Interviewer: The target is a bacterial putative toxin-antitoxin system toxin component of the PIN family.

Target sequence: MKVVLDSNIYIAAFSSRGLCSSLFELCLDSTTILISEHIISEVSKNLIKKIKLPADKTNDIIIYLREQCIVKGYKKLSEKVCRDADDDNILALACDNRADYIITGDKDLLVLKKFDLIPIIDPREFWIIIKSKEGNSKNTMN

Starting nanobody, numbered sequentially: QVQLQESGGGLVQPGGSLRLSCAASGTSSTQIFMGWYRQAPGKERELVASIILDIVTNYAESVEGRFTISRDNVKNTLYLQMNSLKPEDTAMYYCRDVGTKSWGQGTQVTVSS

Designer: Every structure and outcome here comes from computer prediction, with nothing measured in a lab.

Interviewer: What does the first trial, F33→V in the binder's CDR1, do?

Designer: Predicted affinity rises sharply, making this the reference. Phenylalanine lies against the target's F24, E25 and Y64; valine trades F24 for L28. The hydrogen bond to target E25 passes from binder Y37 to S50. I infer that a compact side chain lets this helix sit closer.

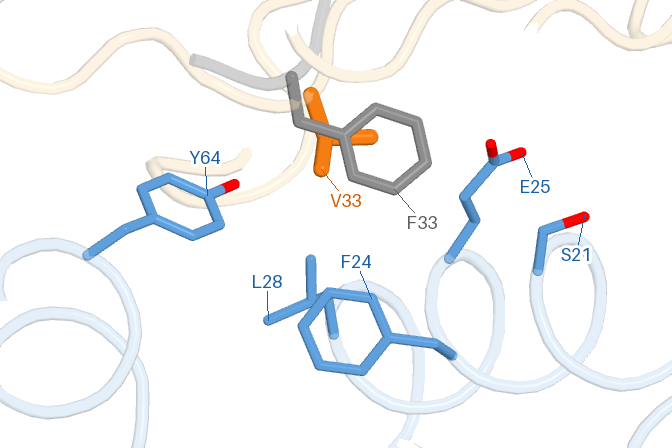
F33→V near target F24, E25, L28 and Y64, with the old side chain gray, the new one orange and target residues blue. Dashes in these pictures mark polar contacts in a single prediction; the discussion ignores those that don't recur across predictions.

Interviewer: And V33→K, D54→E, N58→G and V98→T together?

Designer: That variant is predicted to bind far worse, so the reference stays. No reliable docking emerges. Previously, binder D54 pairs with target K57, N58 hydrogen-bonds to target S21, and both valines touch target L28. Burying lysine there could be costly, but no single substitution can be blamed.

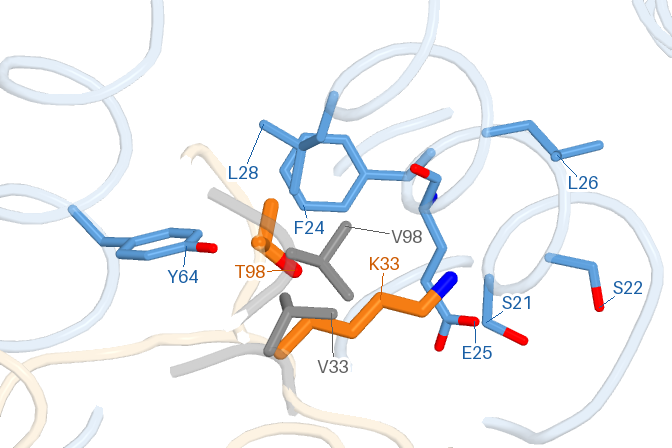
V33→K and V98→T laid onto the earlier pose, near target F24, E25, L28 and Y64.

Interviewer: What about S50→G in CDR2?

Designer: It underperforms badly in silico and is dropped. Serine hydrogen-bonds to target E25, whereas glycine hardly reaches it. That carboxylate probably needs a polar partner, though glycine may also loosen the backbone.

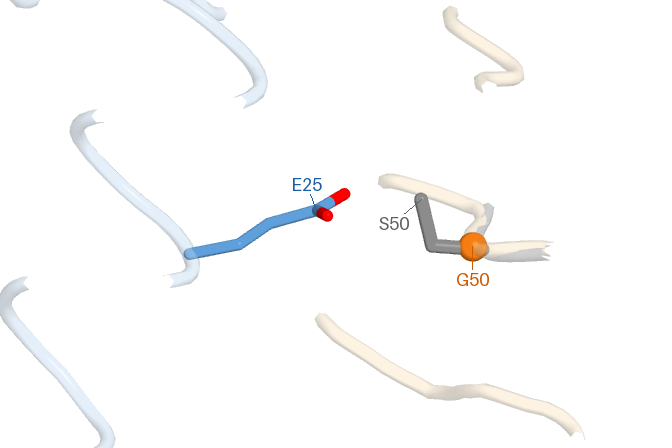
S50→G beside target E25.

Interviewer: How does V98→F in CDR3 fare?

Designer: It is predicted to bind better and becomes the reference. Valine touches target L28, while phenylalanine rests against E25 and D29. Binder I52 loses contact with E25, but the broad ring plausibly compensates by covering more of the helix.

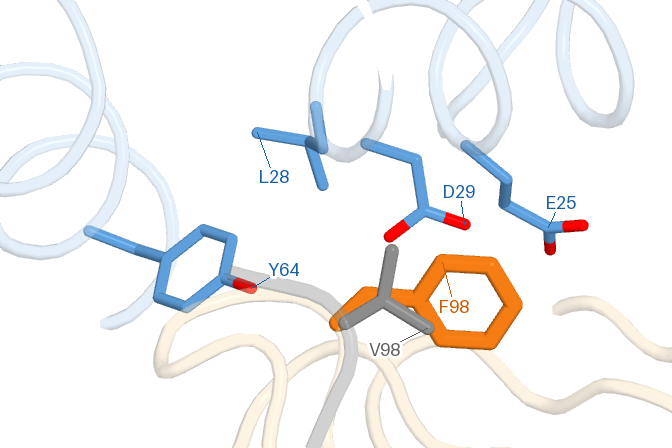
V98→F with target E25, L28, D29 and Y64.

Interviewer: What happens with T30→S in CDR1?

Designer: Predicted affinity holds level, and threonine stays. It only grazes target Y64 and E67, and serine grazes just Y64, so the methyl group seems to contribute little.

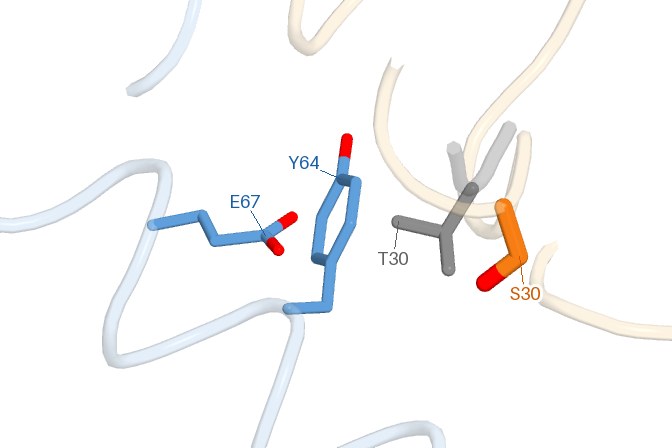
T30→S near target Y64 and E67.

Interviewer: Next come S28→T, V33→L, V56→F and F98→V together.

Designer: Predicted affinity falls steeply, and none is kept. Binder position 28 makes no lasting contact either way. L33 gives up target L28 and Y64, and V98 gives up D29. F56 retains target F14 and S15 but exchanges S16 and R17 for L53. The backbone bond from binder G99 to target Y64 also disappears. This trial cannot divide the cost among them.

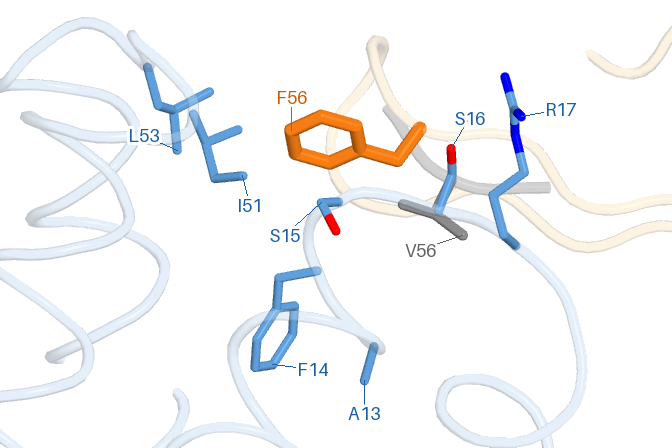
V56→F near target F14, S15, S16, R17 and L53.

Interviewer: And T100→S in CDR3?

Designer: It performs about the same in silico, leaving the reference in place. Neither side chain stays in touch with the target, which likely explains the tie.

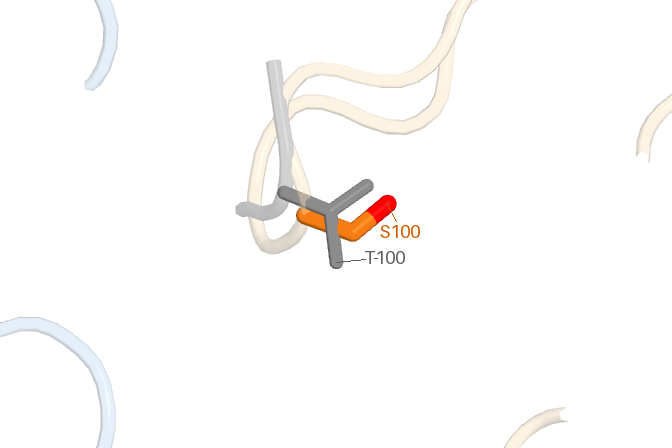
T100→S, with no target residue close enough to draw.

Interviewer: What does T57→Y do in CDR2?

Designer: Predicted binding is essentially unchanged, so it is not adopted. Threonine hydrogen-bonds to target R17 through both backbone and side chain, while tyrosine merely brushes it. Binder S29 also loses its bond to target E67. Apparently these bonds are dispensable.

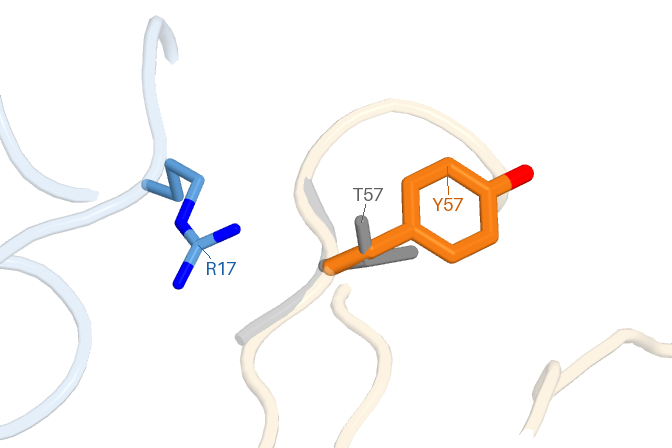
T57→Y beside target R17.

Interviewer: How about R96→A in CDR3?

Designer: The variant is predicted to bind worse, and arginine stays. Its salt bridge to target D29 vanishes, leaving alanine faintly touching target M141. Binder F98 also loses D29, and new contacts from binder Y37 and N58 do not compensate. This acidic spot seems to want a positive partner.

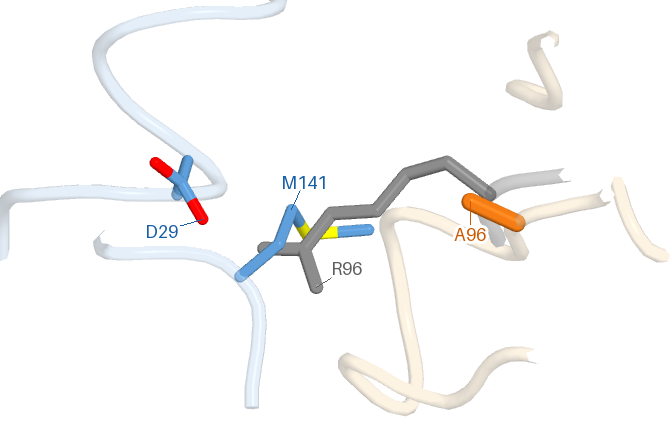
R96→A with target D29 and M141.

Interviewer: What comes of F98→Y?

Designer: It ties with the reference in silico and is set aside. Tyrosine keeps the ring's contacts with target E25 and D29 and adds L28. The shared ring presumably matters more than the hydroxyl.

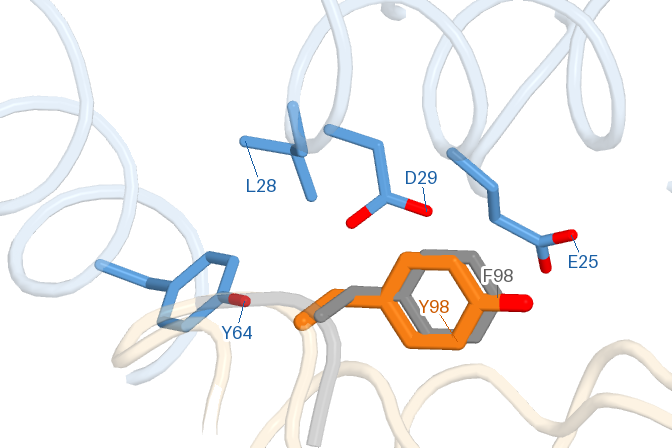
F98→Y with target E25, L28, D29 and Y64.

Interviewer: And V33→L alone?

Designer: Predicted affinity falls a long way, so valine remains. Leucine still meets target E25 and Y64 but loses L28, and the bond from binder S29 to target E67 goes. Both side chains are hydrophobic, which points to size and branching. This substitution could by itself account for the earlier drop in the combination containing it.

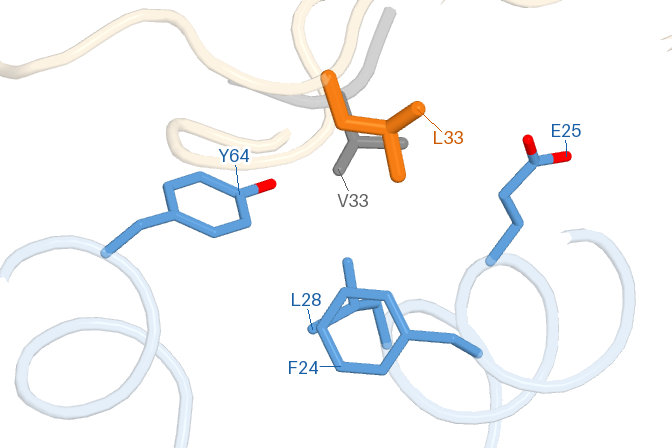
V33→L among target F24, E25, L28 and Y64.

Interviewer: What about F98→A?

Designer: It underperforms in silico and is discarded. The ring's packing against target E25 and D29 gives way to glancing contact with L28 and Y64. Binder I52 regains E25 and W103 bonds to the backbone of target M141, but neither appears to replace the lost surface.

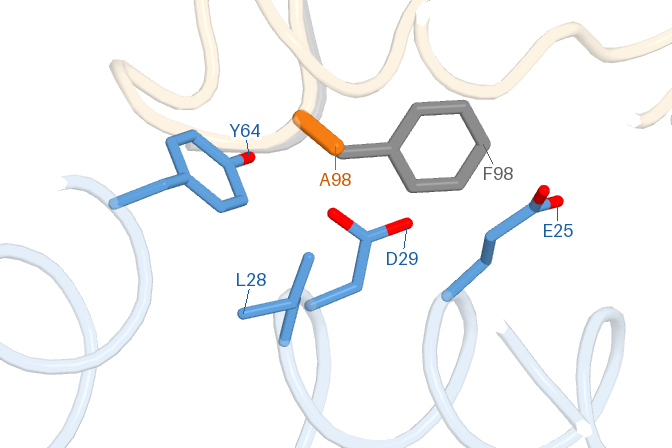
F98→A with target E25, L28, D29 and Y64.

Interviewer: Now take T30→S and Q31→I in CDR1, with L53→Y and I55→F in CDR2.

Designer: The set outperforms the reference in silico, and all four carry forward. Binder S30 now packs against target Y64 and hydrogen-bonds to E67, which binder S29 releases. Position 31 has no persistent contact before or after. Binder Y53 keeps target K57 and swaps I61 for D60, gaining a hydrogen bond. Binder F55 touches target L53, as isoleucine does. The new polar contacts may help, but T30→S alone is neutral and the others are not isolated, so the credit is shared.

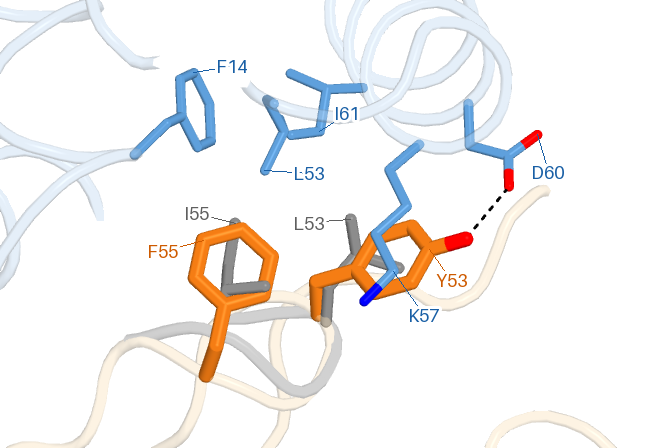
L53→Y and I55→F near target F14, L53, K57, D60 and I61.

Interviewer: What does S29→N do in CDR1?

Designer: Predicted affinity barely moves, and serine stays. Both residues only skim target E67, so the amide seems to offer nothing extra.

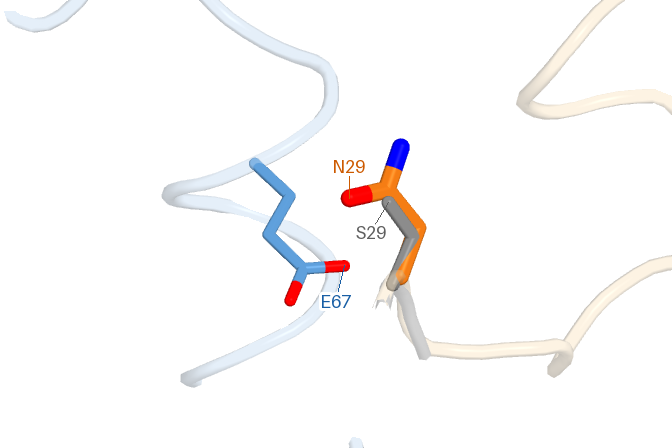
S29→N near target E67.

Interviewer: And F98→W?

Designer: It is predicted to bind about as well, so phenylalanine remains. Tryptophan packs against target E25 and L28 and hydrogen-bonds to D29 and the E25 backbone. Binder N58 and G99 gain bonds too, while K101 loses target D29. The contacts don't explain why these additions bring no advantage.

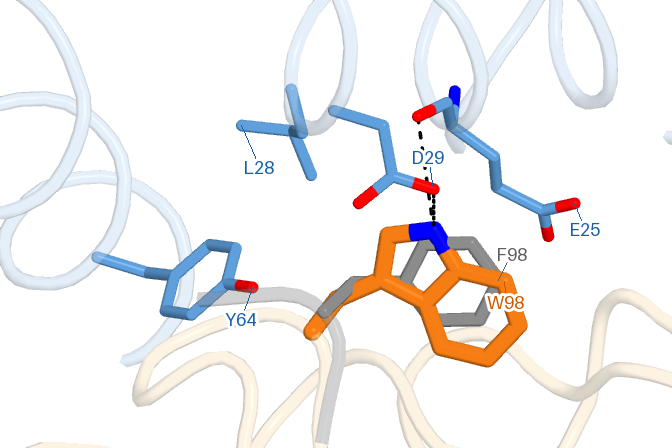
F98→W with target E25, L28, D29 and Y64.

Interviewer: How does F55→Y fare?

Designer: The result in silico is a draw, and the reference stands. Tyrosine keeps target L53 and adds packing and a backbone hydrogen bond with target F14, while binder V56 loses target S15. Gains and losses may cancel.

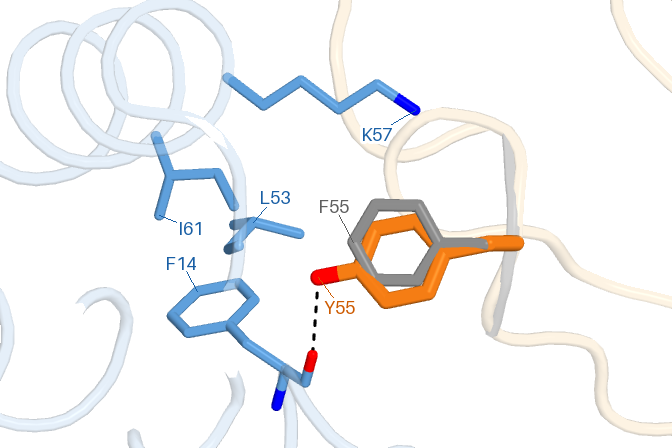
F55→Y near target F14, L53, K57 and I61.

Interviewer: What about V33→Y?

Designer: It is predicted to bind much worse and is not kept. Valine's fit against target E25, L28 and Y64 is replaced by no dependable binding arrangement. Crowding is the likely cause, since phenylalanine and leucine also trail valine here.

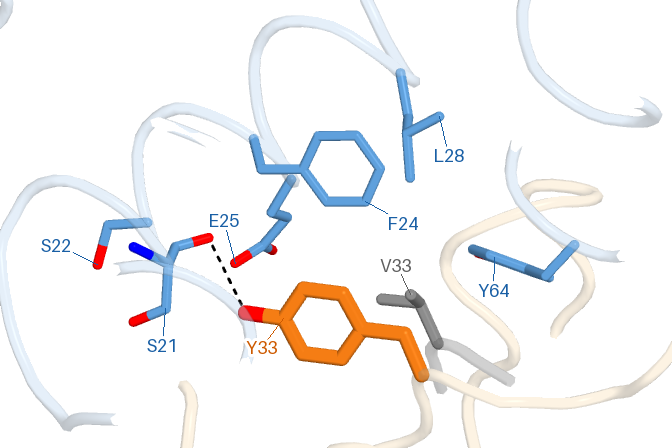
V33→Y near target F24, E25, L28 and Y64.

Interviewer: Which design is best overall?

Designer: The one carrying T30→S, Q31→I, F33→V, L53→Y, I55→F and V98→F. It is predicted to bind far better than the start, with a confidently modelled interface.

Final sequence: QVQLQESGGGLVQPGGSLRLSCAASGTSSSIIVMGWYRQAPGKERELVASIIYDFVTNYAESVEGRFTISRDNVKNTLYLQMNSLKPEDTAMYYCRDFGTKSWGQGTQVTVSS

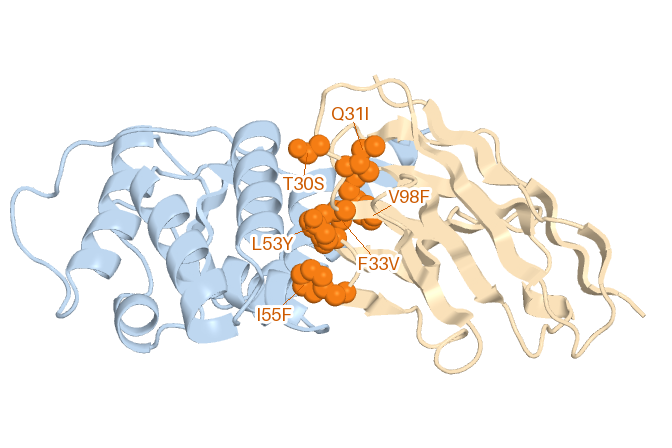
The final complex, with the target pale blue, the binder pale orange and side chains that differ from the start as orange spheres.

Interviewer: What does this target want from a binder?

Designer: The predictions favor a close fit to the target helix bearing E25, L28 and D29, alongside Y64. That means compact valine at binder position 33, a hydrogen-bonding serine at 50 for E25, a positive arginine at 96 for D29, and an aromatic ring at 98, where phenylalanine, tyrosine and tryptophan do comparably.

Around that core, the best model has binder S30 bonding to target E67, Y53 to target D60, D54 to target K57 and N58 to target S21, with V56 against target F14. Their individual worth is less certain. Binder positions 29, 57 and 100 tolerate the substitutions tried. The predictions disfavor larger side chains at binder position 33, and stripping 50, 96 or 98 down to glycine or alanine.